Designing a minibinder for a CoA pyrophosphatase

The target is a CoA pyrophosphatase from the Bacteroidota/Chlorobiota group.

Target sequence: MKNLASLITSRLNGPLPGPPAQFRMAPRSDEGVPDRNLPPDLARRSGVMLLLFDGITDPELVLTLRSNQLNQHSNQISLPGGRLERGEEIEDAALRETREEVGIDPSLITVLGFLTPLHVPVSGNIIHPVVGWLDHPPKLIPDHDEVAEAFTMPLNRLFDPTCLKQTRRNLHGTEYNIPYWDVHRIPLWGATAMILSEFCELVGDITP

Starting minibinder: MIPPLTPEERERFEALLPRMEAALASERRARANPDGDMNEDILLMFDQRPLMGVLAEAFPDVSDDIEENVAVLRRALAQ

Here is the predicted structure of the unmutated complex.
């Protein structure tokens, strides 16, 4: 299992799968949407932590369930993370938010590298995924002011085809097919799913 | 320096404009609340892409910025 963290690090230092892999878990219309460039770099940056550790049988990752009182939709599954503070680097923001949201000491986390930033131009955000490793299973201490739930999940659930589902949403008169992972009572979709999609493509041949 | 629209292009762009305006309004709301619902922001992003693709067929150098493209489309239709 030390070999898995080293293998992931090696993959992160090579070419990343990038937007095509992210977009495998993106919403799509039935019309076959052409791939288009996103707007230029935006000012607001967030750091999120894709945090892995060895579970009993498989590697596992750390997730949160957010609650947003202004959002009229259900809670959403997210990676620990948030906006950069003044003068903060991406890695430090992801580590700080992980401590704040799920109680993990940043000194226990080995940063392995970065995935492709996910640009969200409609809200003026860039999400920078940081991949981290823990040598031991974490004790999660959720901050209930920030998250409703903190949990871990076996990585192999993302490779199980019975967990991959589709649902439909109407937006502005167009029907969209939305891929999601059925791994929790709340669907795993959207930005978090797109980030995890790139990670799964990066490491799918080296995980158990 | 917007070229005159053919009648076919005009009809097509008149149909496109309300969708692009709705997408722009949604973008403005998302920017006003950037800590809001990131998953809904993803839906909004992928609603914009086909609209920009259609516009790019008529204007090969179209911007990747939907606000700029709405302005271009409005100017073209006002001619």
């Amino acid at each position: 299992m030390k070999n898995l963290a080293s293998l992931i690090t090696s993959r992160l230092n090579g070419p990343l799968p990038g937007p095509p892999a992210q977009f495998r878990m993106a919403p799509r219309s039935d019309e076959g949407v052409p791939d288009r460039n996103l707007p230029p770099d935006l000012a607001r940056r967030s750091g999120v932590m894709l945090l892995l550790f060895d579970g009993i049988t498989d590697p596992e990752l750390v997730l949160t369930l957010r609650s947003n009182q202004l959002n009229q939709h259900s809670n959403q599954i997210s990676l620990p993370g948030g906006r950069l503070e003044r003068g903060e680097e991406i890695e430090d923001a992801a580590l700080r938010e992980t401590r704040e949201e799920v109680g993990i000491d940043p000194s226990l986390i080995t940063v392995l590298g970065f995935l492709t930033p996910l640009h969200v131009p409609v809200s003026g955000n860039i999400i920078h995924p940081v991949v981290g490793w823990l040598d031991h299973p974490p004790k999660l201490i959720p901050d209930h002011d920030e998250v409703a739930e903190a949990f871990t999940m076996p990585l192999n659930r993302l490779f199980d085809p019975t967990c991959l589902k589709q649902t439909r949403r109407n937006l502005h008169g167009t029907e969209y097919n939305i891929p999601y992972w059925d791994v929790h009572r709340i669907p795993l979709w959207g930005a978090t799913a797109m980030i995890l999609s790139e990670f799964c493509e990066l490491v799918g041949d080296i995980t158990p | 320096m917007i070229p005159p629209l053919t009648p076919e292009e005009r009809e097509r762009f008149e149909a496109l404009l309300p969708r692009m305006e709705a997408a722009l309004a949604s973008e403005r709301r998302a920017r006003a609340n950037p800590d809001g619902d990131m998953n809904e922001d993803i839906l909004l992003m992928f609603d914009q892409r086909p609209l920009m693709g259609v516009l790019a067929e008529a204007f090969p150098d179209v911007s990747d910025d939907i606000e700029e493209n709405v302005a271009v489309l409005r100017r073209a239709l006002a001619q």

All structures and binding outcomes here are predicted from models of the complex, not measured.

Variant 1. P34G replaces a binder loop proline, whose contacts are unknown because the starting design cannot be placed reliably on the target. The variant is a poorer predicted binder. Its placement is equally uncertain, though glycine may loosen the loop.

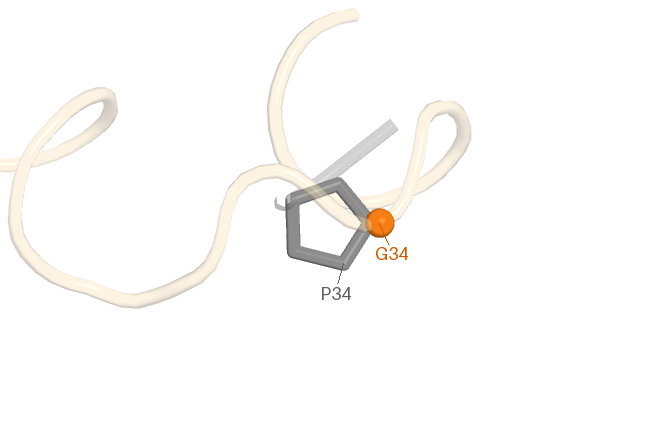
P34G, overlaid with no target residue close enough to draw; close-ups show old side chains gray, new ones orange and target residues blue. Here and below, any dashes link polar atoms that lie close in one sampled model; a bond that most other predictions lack is treated as absent in the text.

Variant 2. G36A adds a methyl group in the same loop, again with no known contacts. It underperforms in silico, and the starting design remains the incumbent. No dependable pose emerges to explain why.

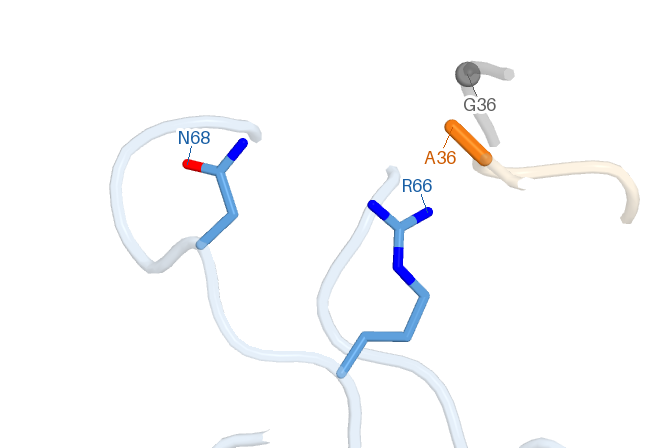
G36A with target R66 and N68.

Variant 3. M38E and M45A replace two methionines in the binder's second helix, neither with established partners. Together they are predicted to impair binding. The pose stays unresolved; losing hydrophobic surface may matter, but neither change can be singled out.

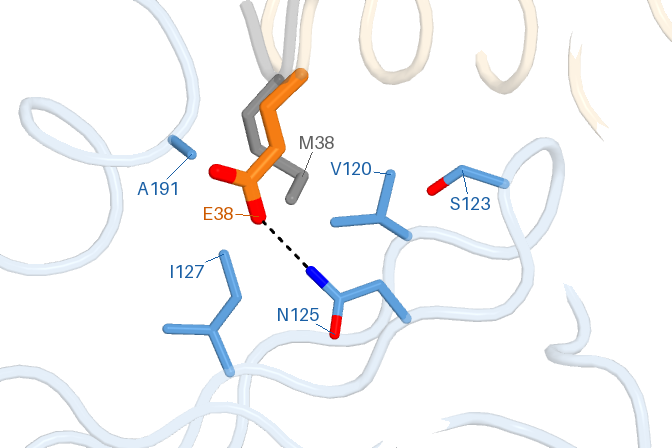
M38E with target V120, S123, N125, I127 and A191.

Variant 4. P50V replaces a proline in the second helix, its contacts also unknown. The variant is a far better predicted binder and becomes the incumbent. The complex is now well defined, with V50 against target E31 and Y176. Valine restores the backbone NH that proline lacks, so it probably steadies the helix as well as supplying nonpolar contact.

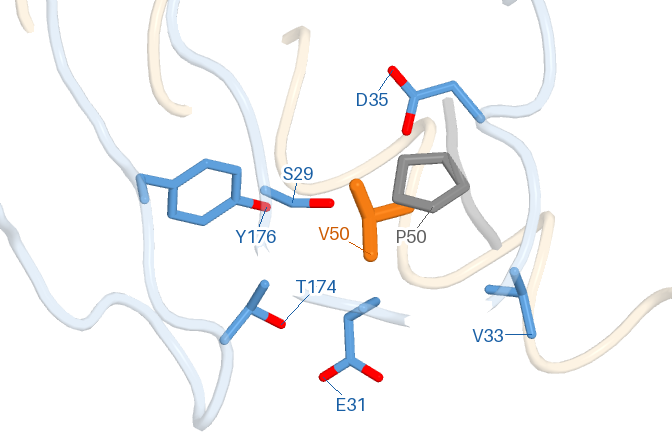
P50V with target E31, Y176 and their neighbors.

Variant 5. I42L alters a second-helix residue that rests on target P27, G190, A191 and M194. It underperforms badly in silico. Leucine retains only G190 and M194, and nearby hydrogen bonds to target Q76 rearrange. Since the isomers are alike in size, this hydrophobic site appears sensitive to shape.

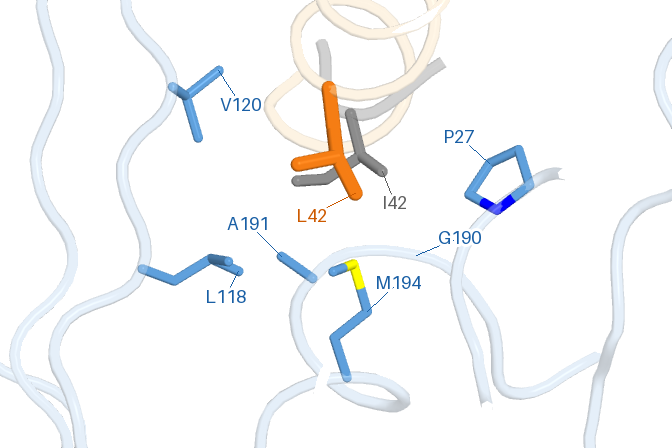
I42L with target residues including P27, G190, A191 and M194.

Variant 6. F46Y adds a hydroxyl to a second-helix ring lying against target F23, A26, P27 and M194. Predicted binding is essentially unchanged, so the incumbent stays. Tyrosine keeps all four partners and reaches target V33, while binder P34 and R49 lose contacts. The shared aromatic ring seems to do the work.

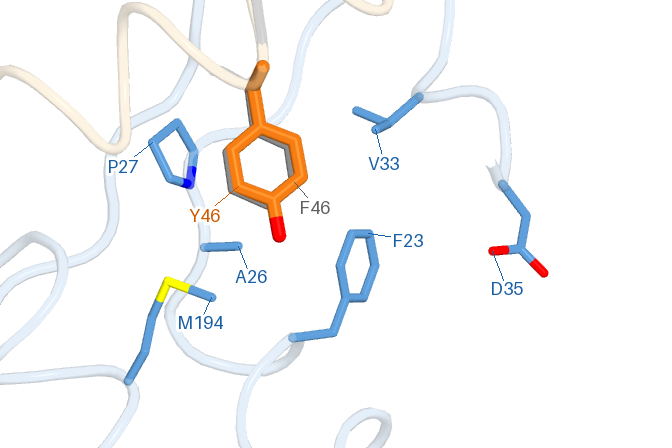
F46Y with target F23, A26, P27, V33, D35 and M194.

Variant 7. R31E reverses a charge in the first helix. The arginine forms a salt bridge with target D41, hydrogen-bonds to the backbone of P121 and V122, and touches V122 and S123. The change is predicted to impair binding severely. The model no longer settles on a pose, plausibly because glutamate repels the aspartate and cannot donate hydrogen bonds to backbone carbonyls.

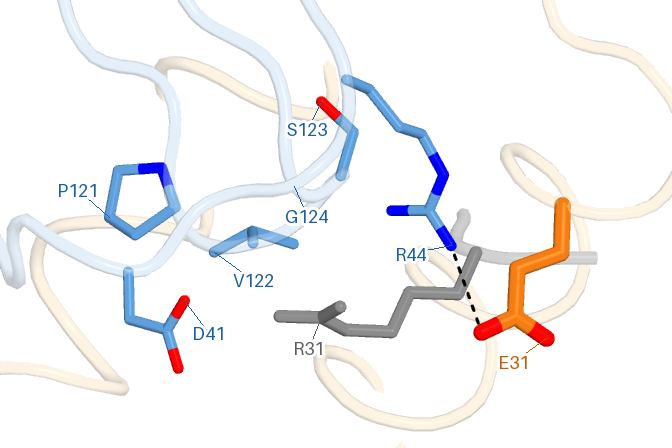
R31E with target D41, R44 and P121 through G124.

Variant 8. V62Q changes a binder loop residue that meets target R36 through packing and a backbone hydrogen bond. The variant performs about as well in silico and is not retained. Glutamine finds no lasting partner, while binder N39 gains a hydrogen bond to the target A191 backbone. The valine's contact looks dispensable.

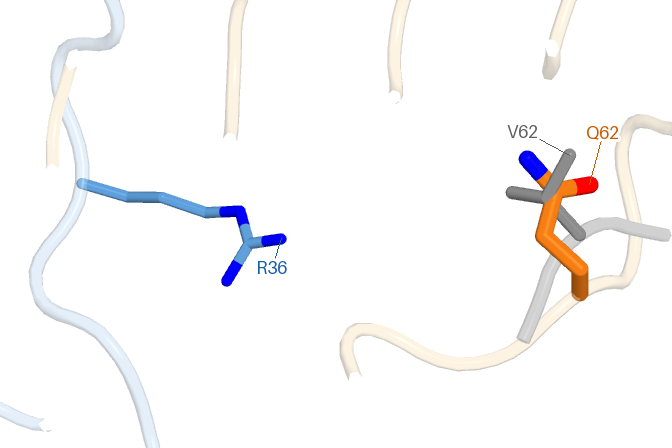
V62Q with target R36.

Variant 9. E27Y replaces a first-helix glutamate that leans on target V122. The variant outperforms the incumbent in silico and takes its place. Tyrosine touches the same valine; elsewhere, binder A23 meets target H172 and binder N39 gains hydrogen bonds to Q76 and A191, although some other contacts lapse. An aromatic ring probably suits valine better than a carboxylate does, and removing negative charge near target D41 may help.

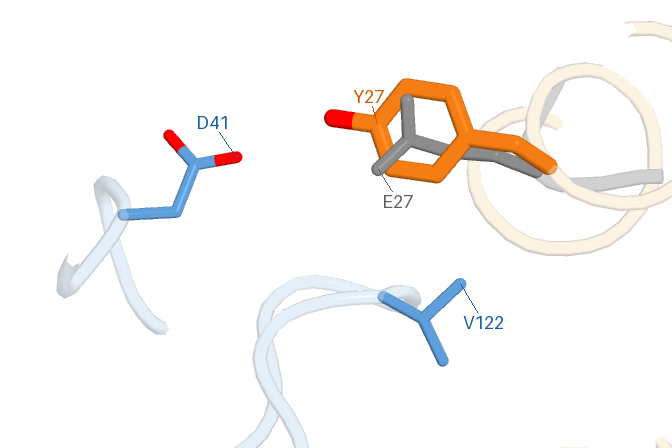
E27Y with target D41 and V122.

Variant 10. L44K puts a charge in the second helix, where leucine also contacts target V122. This is a much poorer predicted binder. It has no reliable pose, suggesting that lysine is costly to bury against this nonpolar surface.

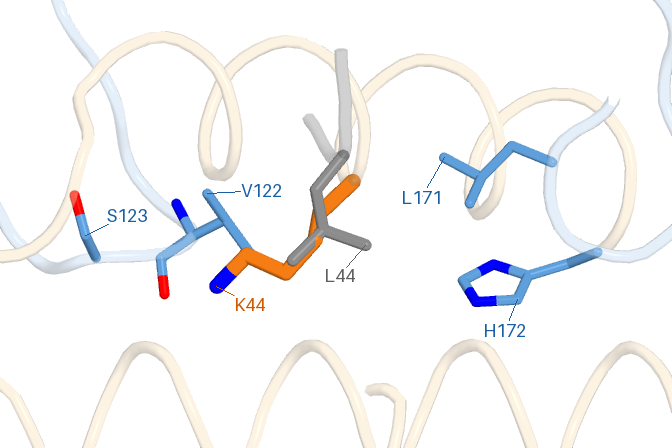
L44K, overlaid, with target V122, S123, L171 and H172.

Variant 11. I42Y introduces a ring where the incumbent's isoleucine contacts target P27, L118, G190, A191 and M194. Predicted binding falls sharply. Tyrosine touches L118, V120 and M194 but, like leucine, loses A191. Salt bridges from binder R19 to target E31 and binder R31 to target D41 also disappear, suggesting that the rigid ring shifts the binder.

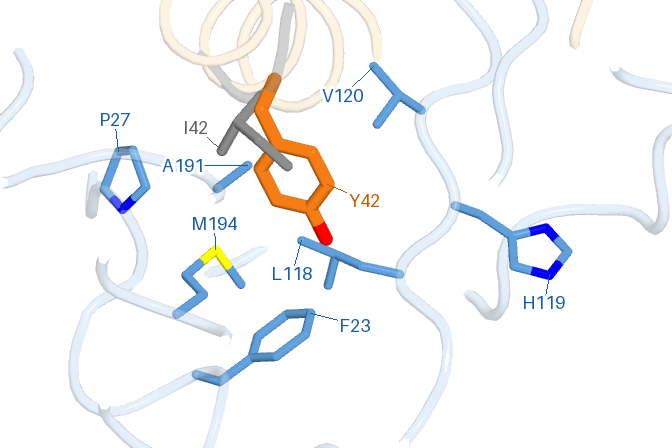
I42Y with target residues including L118, V120, A191 and M194.

Variant 12. M45H replaces a second-helix methionine lying on target P121 and V122. The change is predicted to impair binding. Histidine keeps both partners, but binder Q48 and R49 lose their hold on target L38 and R36, despite gains elsewhere. The imidazole may fit awkwardly here, though its own contacts do not explain the result.

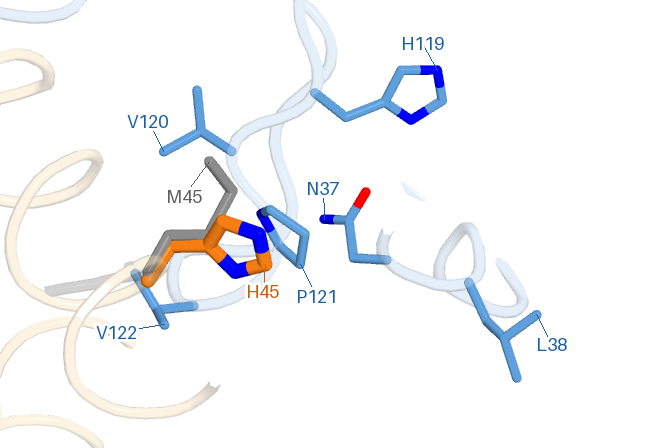
M45H with target N37, L38 and H119 through V122.

Variant 13. I42M and M45T alter two second-helix residues, the first touching target P27, L118, G190, A191 and M194, the second P121 and V122. The variant is a better predicted binder, and both changes enter the incumbent. M42 keeps L118, A191 and M194, perhaps because a flexible chain adapts where leucine and tyrosine do not. T45 preserves the packing and adds a hydrogen bond to the V122 backbone. Either change, or both, could account for the gain.

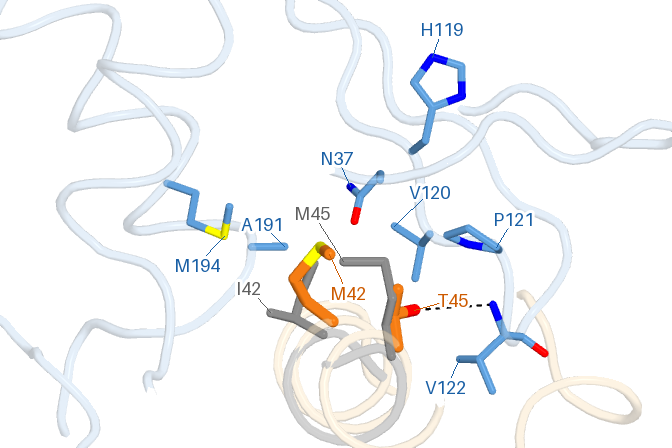
I42M and M45T with target residues including P121, V122, A191 and M194.

Variant 14. L44Y enlarges the second-helix leucine beside target V122. It underperforms by a wide margin in silico. Tyrosine keeps V122 and reaches target L171, and the first helix gains contacts, but binder V50 parts from target Y176. Together with the lysine result, this suggests that the site prefers a compact, nonpolar side chain.

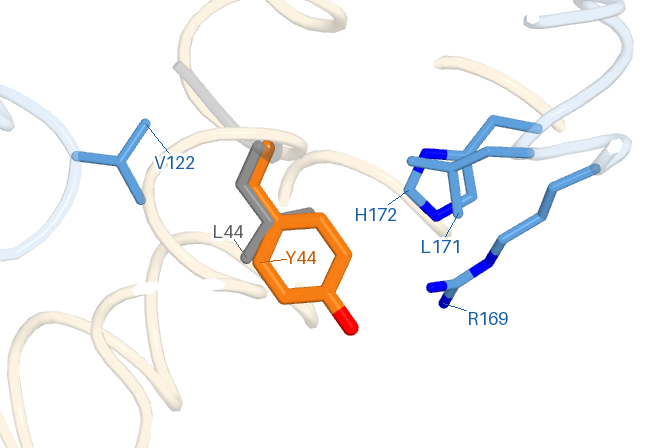
L44Y with target V122, R169, L171 and H172.

Variant 15. R19S and M38I change one residue in each of the first two helices. R19 touches target G173 and hydrogen-bonds to T174 and the H172 backbone; M38 rests on target I127. The pair is predicted to impair binding greatly, and no clear pose remains. Serine is probably too short to replace arginine's bonds, and branched isoleucine may fit poorly, but their effects cannot be separated.

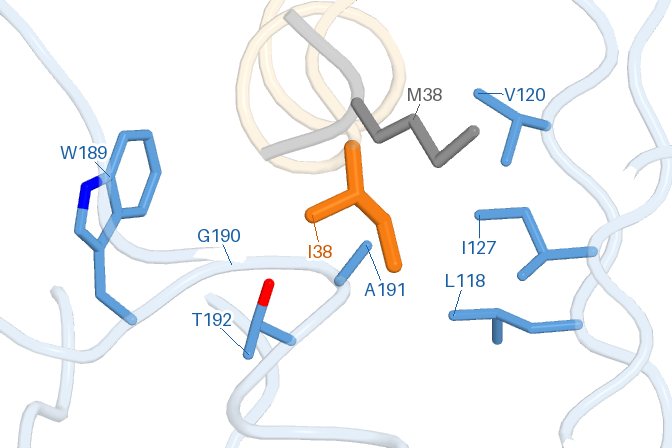
M38I, overlaid, with target residues including V120, I127, W189 and A191.

The best design is variant 13, which carries E27Y, I42M, M45T and P50V and is a far better predicted binder than the start.

Final minibinder: MIPPLTPEERERFEALLPRMEAALASYRRARANPDGDMNEDMLLTFDQRVLMGVLAEAFPDVSDDIEENVAVLRRALAQ

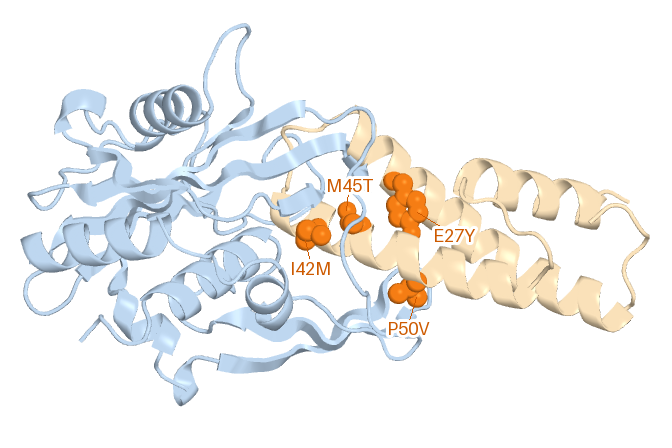
The final complex, with the target pale blue, the binder pale orange and changed side chains as orange spheres.

For this target, the predictions favor a hydrophobic face on the binder's second helix. They support valine over proline at 50, against target Y176; an aromatic ring at 46, against F23 and P27; leucine at 44, against V122; and, as a pair, methionine at 42 against A191 and M194 with threonine at 45 bonding to the V122 backbone. The first helix contributes tyrosine at 27 and a hydrogen-bonding arginine at 31, both near target V122.

Binder R19 and M38, never changed alone, are prudent to keep. So are the untested binder residues N39, which bonds around target W189 to T192, L43 and D47, which meet L171 and Y176, and D35 and E40, which pair with R83 and R169. The predictions disfavor glutamate at binder position 31, leucine or tyrosine at 42, lysine or tyrosine at 44, and histidine at 45.